Designing a minibinder against a Ktedonobacteraceae ester cyclase

The binder covers a largely nonpolar surface of an ester cyclase from Ktedonobacteraceae, formed by helices, a short stretch of strand and several loops. It is a minibinder of 67 residues arranged in three helices. Every structure and outcome described here is computed, and no binding has been measured.

The target sequence is: MSTENTKAIATRLADELFNKGNLGIADELIAPDGIDHNEPAGTDCRQHFKQVATMLRSAFPDLHFAFEDVIAEGDRVAARVTMSGTHQGPGAFFGVPPSGKRFEIQQMRVLRIVDGQMKDSWAVIDMLSWMQQLGAMPQRPTGNGEALLRGR

The starting binder is: RLRADEEGIRFLRRLLYDYLERGGTSFSAVRDMADFLRRAEEERDDDELDEAFYRRARDFYREIYRR

Co-folded model of the target and the binder:
Amino acid sequence: MSTENTKAIATRLADELFNKGNLGIADELIAPDGIDHNEPAGTDCRQHFKQVATMLRSAFPDLHFAFEDVIAEGDRVAARVTMSGTHQGPGAFFGVPPSGKRFEIQQMRVLRIVDGQMKDSWAVIDMLSWMQQLGAMPQRPTGNGEALLRGR
Amino acid sequence: RLRADEEGIRFLRRLLYDYLERGGTSFSAVRDMADFLRRAEEERDDDELDEAFYRRARDFYREIYRR
Repeated sequence: MSTENTKAIATRLADELFNKGNLGIADELIAPDGIDHNEPAGTDCRQHFKQVATMLRSAFPDLHFAFEDVIAEGDRVAARVTMSGTHQGPGAFFGVPPSGKRFEIQQMRVLRIVDGQMKDSWAVIDMLSWMQQLGAMPQRPTGNGEALLRGR
Repeated sequence: RLRADEEGIRFLRRLLYDYLERGGTSFSAVRDMADFLRRAEEERDDDELDEAFYRRARDFYREIYRR
């Protein structure tokens, strides 16, 4: 598989799923035994990607993934993506109701592509900043939770 | 003991913060903790919730700091 084909699979998967809401793309471009390494073992990767896309698009009707860098070698592709949107709803974001706040964060993701399908995914997403921009996470919380867990 | 009260809720928020600050990216882990925090706010001082609250917080803490 050429590096251009590998890049195209990665960008098409994300674009169709998150920018366009085509959930069926997950059945086409994610291997049935694909693994999202950021989730617990046994997570159904196709269903998980569909559920995340549904959740994000419900919270952010203007959700947009912009591909800043896409680099491939062998069966691996690495992408740097800028994610953006406005919390117009109607969906909540991790329990936080719509606020009208805008977000912009970066994600880095590496995919392994086998036979035209994503077989493995590893991601780093700036989720702390994401929640902070949306008013869902304050500055560093305080408290001595370790003592509470010990029963002191 | 950790309870579903103001101090316990602050502790769980700190755990979520620490998870995210360390680069945690599991959507399921964040969803589960966010759901638990919401329940704790709504059902504050429920004795049954306090026990489940303690176990879940302890398991999440171990996941963050013992791996």

Each design is made from the best design so far and compared with it. Changes always refer to binder residues.

The first design makes the change R13Y in helix 1, where Arg13 only grazes the target's Met137 and Pro141. The change is predicted to be neutral and is not kept. The tyrosine rests on target Met137 and Pro138, but this peripheral packing seems to add little.

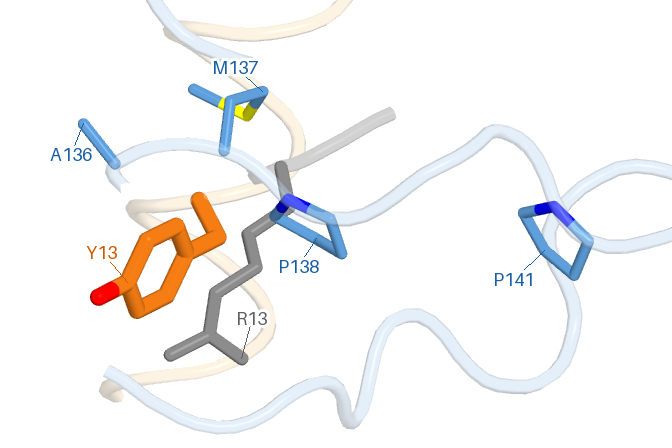
R13Y near target Met137, Pro138 and Pro141, with the old side chain gray, the new one orange and target residues blue, as in all close-ups. Only one of the repeated predictions is pictured each time, with dashes for its possible hydrogen bonds; the text counts only contacts that most of the models share.

R10E reverses the charge of a helix 1 residue that brushes target Thr142. The design ranks about level and is set aside. Glu10 packs on target Pro141 and hydrogen-bonds to the Thr142 backbone, a bond that may gain little over hydration.

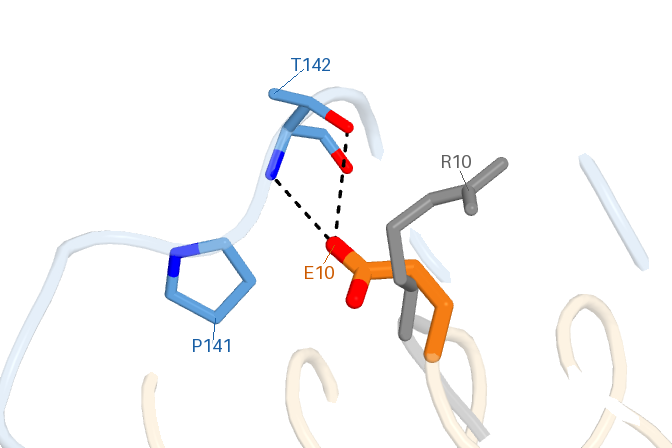
R10E beside target Pro141 and Thr142.

G8W puts a large ring in helix 1, where glycine makes faint contact with target Leu148. The calculation shows no preference, and glycine stays. Trp8 does pack on Leu148, and the binder's Asp18 and Tyr61 gain polar contacts, so a richer interface need not rank higher.

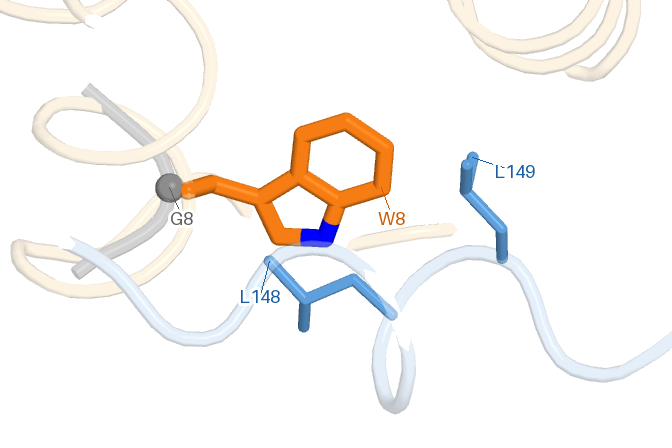
G8W with target Leu148 and Leu149.

In the loop after helix 1, T25S removes a methyl group from a threonine lying against target Ile125 and Met127. This design ranks higher and becomes the best so far. Ser25 packs on target Val124 and Ile125 and hydrogen-bonds to the Ile125 backbone, while the binder's Ser26 gains a bond to the backbone of target Asn38. The smaller side chain probably lets the loop settle against the strand.

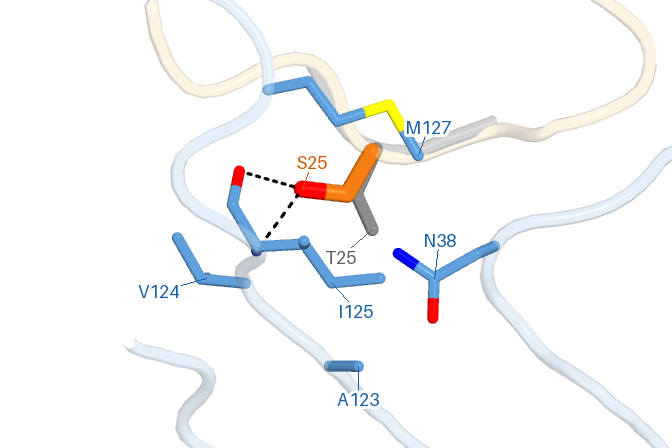
T25S with target Asn38, Val124, Ile125 and Met127.

R31E/A34T/E63F alters Arg31 and Ala34, both on target Phe94 from helix 2, and Glu63, which has no lasting target contact from helix 3. The combination is favored by the calculation and carried forward. Glu31 and Thr34 still meet Phe94, and Phe63 stays off the target. Elsewhere, the binder's Leu2 gains target Leu148, and Phe11 gains Glu146 and Leu149. A small shift in pose may help, but no single change can be credited.

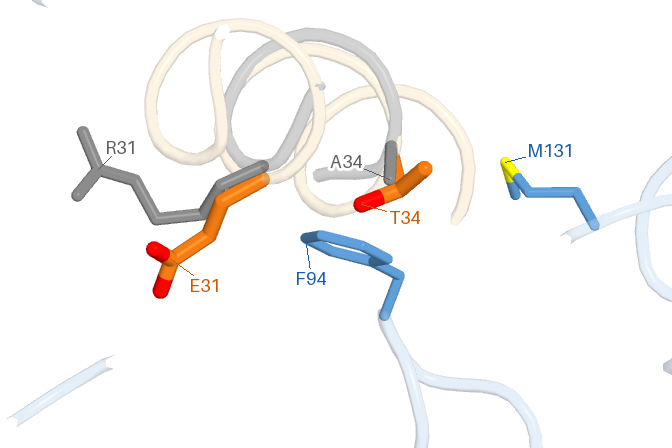
R31E and A34T near target Phe94 and Met131, with the old binder laid onto the new pose.

F11D/L20G/F27Q replaces three nonpolar residues. Phe11 lies on target Gly145, Glu146 and Leu149, and Leu20 on Met127, Leu128 and Met131. Phe27, in helix 2, fills a pocket of target Val52, Met55, Phe94, Ile125, Met127 and Trp130. The design is strongly disfavored and discarded. No reliable binding arrangement is predicted, presumably because so much hydrophobic packing is lost at once.

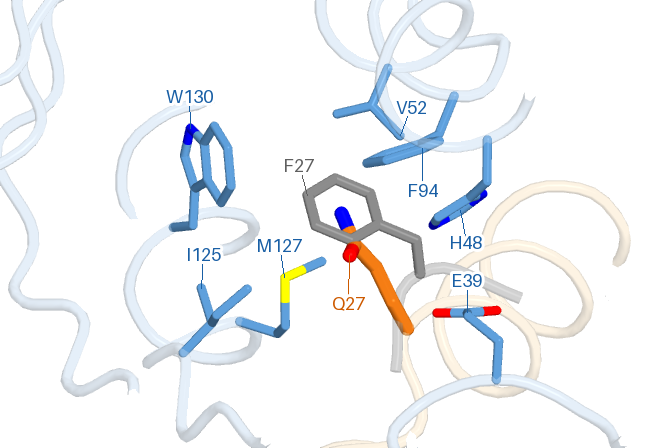
F27Q among target Glu39, His48, Val52, Phe94, Ile125, Met127 and Trp130.

E7F/R10T/F27I changes the same pocket residue, along with Glu7, which skims target Asn144 and Gly145, and Arg10, now resting on Thr142. It ranks lower and is dropped. Phe7 and Thr10 make only glancing contacts. Ile27 keeps the backbone hydrogen bond to target Glu39 and meets His48, but loses Met55, Ile125 and Trp130. Incomplete filling of the pocket is a likely cause, though it is not isolated.

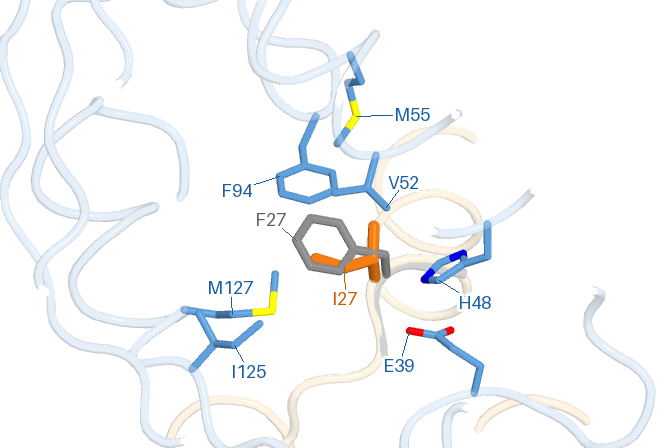
F27I with target Glu39, His48, Val52, Met55, Phe94, Ile125 and Met127.

R13Y returns on the current background, where Arg13 packs on target Pro141. The predicted effect is again neutral, and arginine is retained. Tyr13 hardly reaches target Met137 and Pro141, consistent with a tolerant edge position.

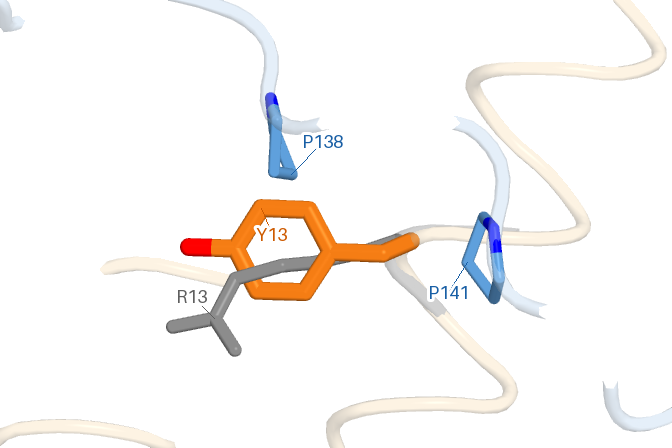
R13Y beside target Pro138 and Pro141.

R14E/F27D introduces acids at pocket-bound Phe27 and at Arg14, which packs on target Pro141, bonds to the Gly143 backbone and lies near the like-charged Arg140. The pair is predicted to be deleterious and is rejected. Glu14 keeps only Pro141. Asp27 hydrogen-bonds to target His48, but gives up most of the nonpolar packing and brings its charge close to Glu39. These costs plausibly outweigh any relief of repulsion at position 14.

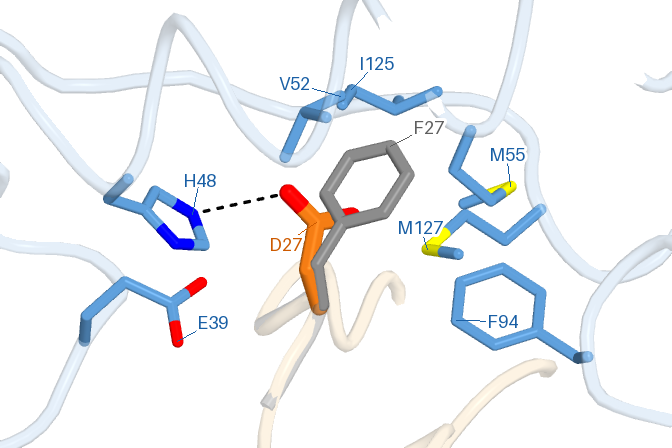
F27D with target Glu39, His48, Val52, Met55 and Phe94.

L16A shortens a helix 1 leucine that leans on target Met137. The calculation disfavors it, so leucine remains. Ala16 has no persistent target contact, and the binder's Asp18 loses its salt bridge to Arg140. As a lone change, it suggests that nonpolar reach toward the methionine matters.

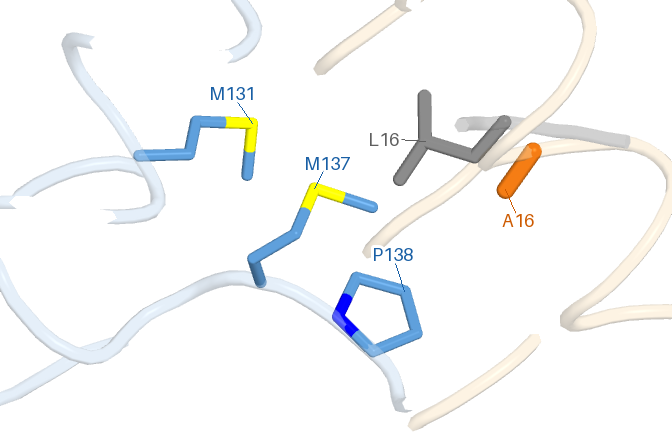
L16A near target Met131, Met137 and Pro138.

In S26H/R38Y, the outgoing loop serine hydrogen-bonds to target Glu39 and the Asn38 backbone, while the binder's Arg38, in helix 2, grazes target Phe94 and Gly95. The design ranks far lower and is abandoned. His26 packs on target Asn38 but makes neither bond, and Tyr38 lies on Gly95 and Pro97. The lost bonds may be responsible, although the tyrosine could contribute.

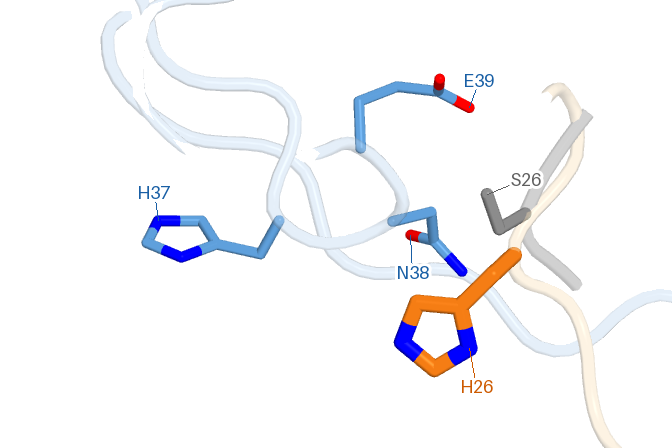
S26H beside target His37, Asn38 and Glu39.

L20V trims the helix 1 leucine that sits on target Met127, Leu128 and Met131. The ranking is essentially unchanged, and the change is not adopted. Val20 retains Met127 and Leu128 while the binder's Val30 picks up Met131, perhaps compensating for the shorter side chain.

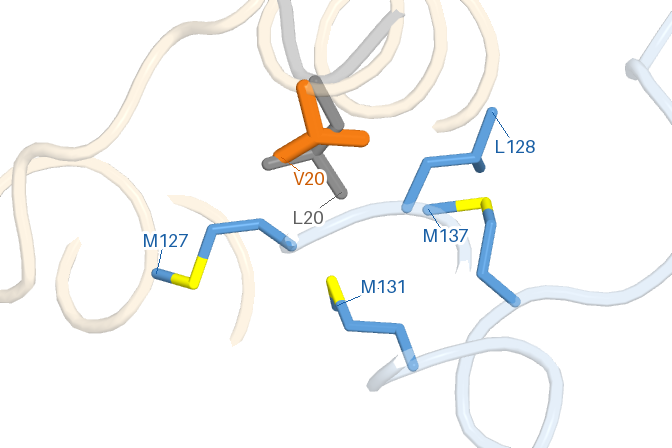
L20V with target Met127, Leu128, Met131 and Met137.

D18N removes the charge from a helix 1 aspartate that forms a salt bridge with target Arg140. It is predicted to be neutral, leaving the best design so far in place. Asn18 scarcely contacts the arginine, so the bridge appears dispensable, as ion pairs near solvent often are.

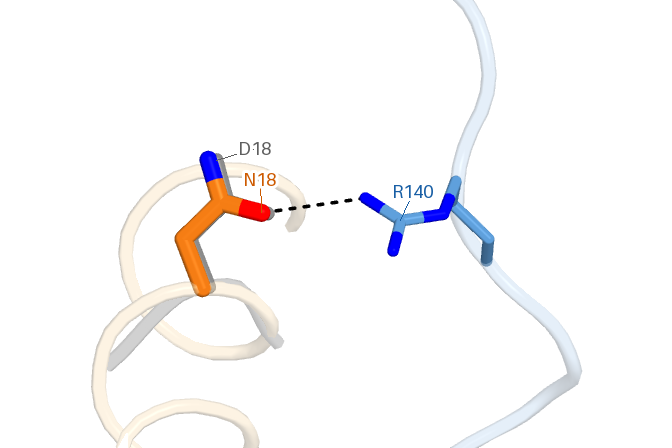
D18N beside target Arg140.

L20I/E31R swaps the leucine on target Met127, Leu128 and Met131 for its isomer and restores arginine in place of the glutamate on Phe94. The pair is disfavored and not kept. Ile20 extends its contacts to target Met137 and Pro138, the binder's Leu16 moves from Met137 to Pro138, and Arg31 still packs on Phe94. The contacts do not clearly explain the result. Since valine is tolerated at position 20, branching alone seems an unlikely cause.

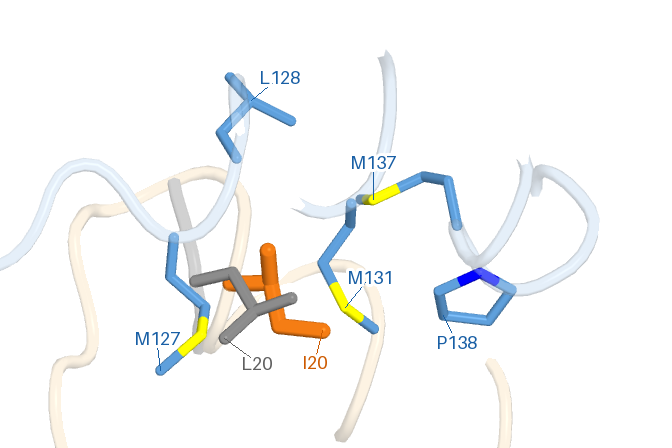
L20I with target Met127, Leu128, Met131, Met137 and Pro138.

S28N/R38M acts on helix 2, where Ser28 bonds to target Glu39 through backbone and side chain, and Arg38 lightly touches Phe94 and Gly95. Predicted to be beneficial, it becomes the best design so far. Asn28 preserves the bonds and also packs against Glu39, Met38 settles on Gly95, and the binder's Leu2 and Tyr54 gain hydrogen bonds to the backbone of target Leu148 and Leu149, respectively. Either change could supply the advantage.

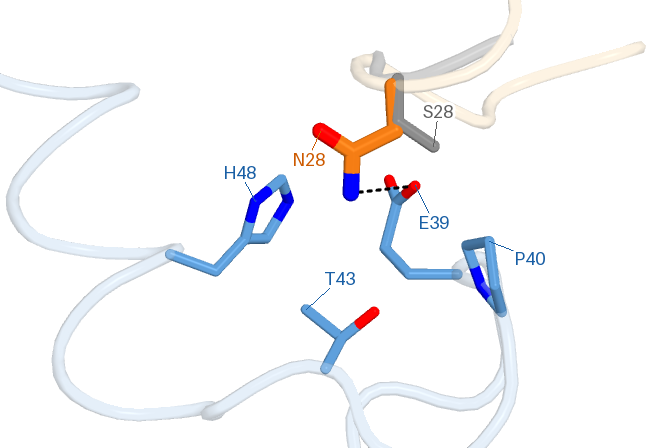
S28N with target Glu39, Pro40, Thr43 and His48.

I9F/E21D/R56F shortens Glu21, which packs on target Leu128 from helix 1, and places rings at Ile9 and Arg56, neither in steady contact with the target. The calculation strongly disfavors this design, and it is discarded. The pose changes, and none of the new residues holds a target contact. Losing the packing on Leu128 may matter, or the rings may disturb the binder's own helices.

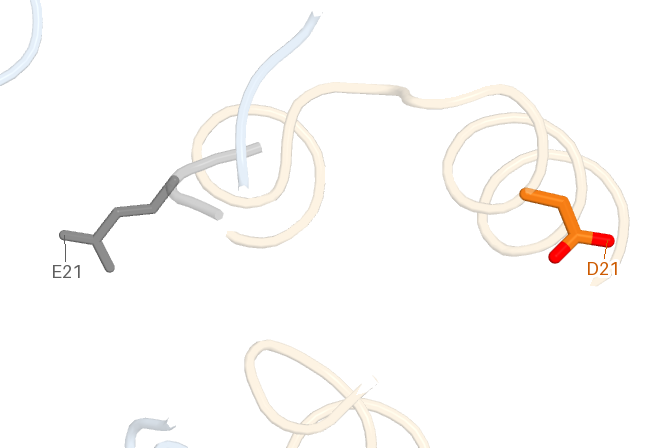
E21D with the old binder laid onto the new pose and no target residue close enough to draw.

I9F/R10E/R13Y changes the noncontacting Ile9, Arg10 on target Pro141, and Arg13 at the fringe of Met137 and Pro141. It ranks lower and is dropped. Phe9 stays off the target, Glu10 meets Gly143, Tyr13 grazes Pro141, and the binder's Leu2 loses its hold on Leu148 and Leu149. R10E and R13Y are each neutral on earlier backgrounds, which casts suspicion on I9F without excluding a combined effect.

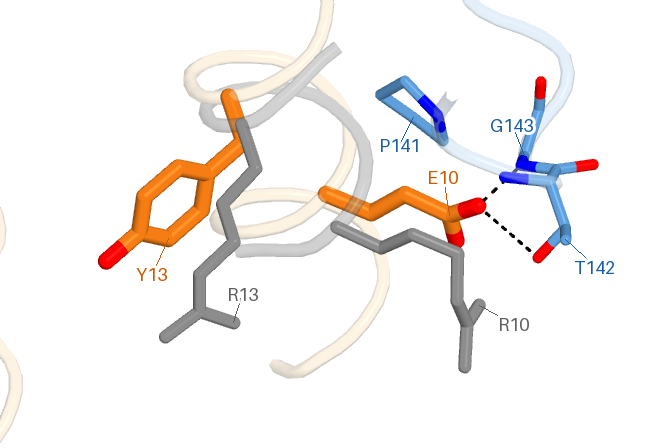
R10E and R13Y near target Pro141, Thr142 and Gly143.

R13Y/F27W/N28S replaces the peripheral Arg13, enlarges Phe27 in its pocket, and returns Asn28, on target Glu39, to serine. The set is predicted to be deleterious and is not retained. Tyr13 meets target Pro138. Trp27 adds His48, Leu56 and Met127 but loses Ile125, while Ser28 keeps the bonds to Glu39 without the packing. The larger ring may fit less well, or the reversion may undo an earlier gain.

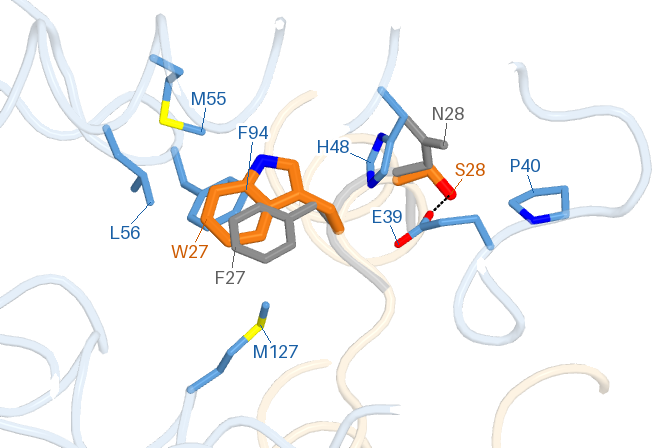
F27W and N28S with target Glu39, His48, Met55, Leu56, Phe94 and Met127.

The best design overall carries T25S/S28N/R31E/A34T/R38M/E63F. It ranks far higher than the start, and its interface is predicted with confidence.

Its sequence is: RLRADEEGIRFLRRLLYDYLERGGSSFNAVEDMTDFLMRAEEERDDDELDEAFYRRARDFYRFIYRR

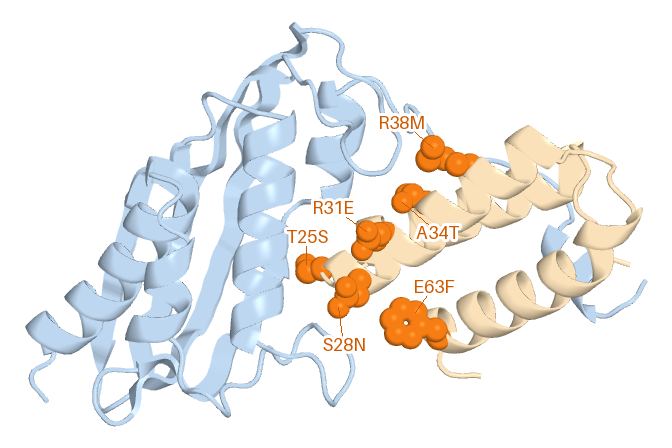
The final complex, with the target pale blue, the binder pale orange and side chains that differ from the start as orange spheres.

The predictions favor a binder with phenylalanine at position 27, in the pocket around target Val52, Met55, Phe94 and Trp130. Every design replacing it ranks lower, though always alongside other changes. Around this anchor they favor compact polar residues: Ser25 against the backbone of target Ile125, and Ser26 and Asn28 bonding to Glu39. Helix 1 is best given a leucine at 16 to reach target Met137 and a leucine or valine at 20 to cover Met127 and Leu128, with Phe11, Tyr17 and Glu21 preserving the neighboring packing. Glu31, Thr34 and Met38 line target Phe94 and Gly95 in the favored design, although their separate contributions are unresolved.

Binder positions 8, 10, 13 and 18 tolerate the single changes tried, and the salt bridge to target Arg140 appears optional. The calculations argue against shortening Leu16 to alanine and, less directly, against polar or charged residues in the pocket, a bulky residue at 26, and phenylalanine at 9.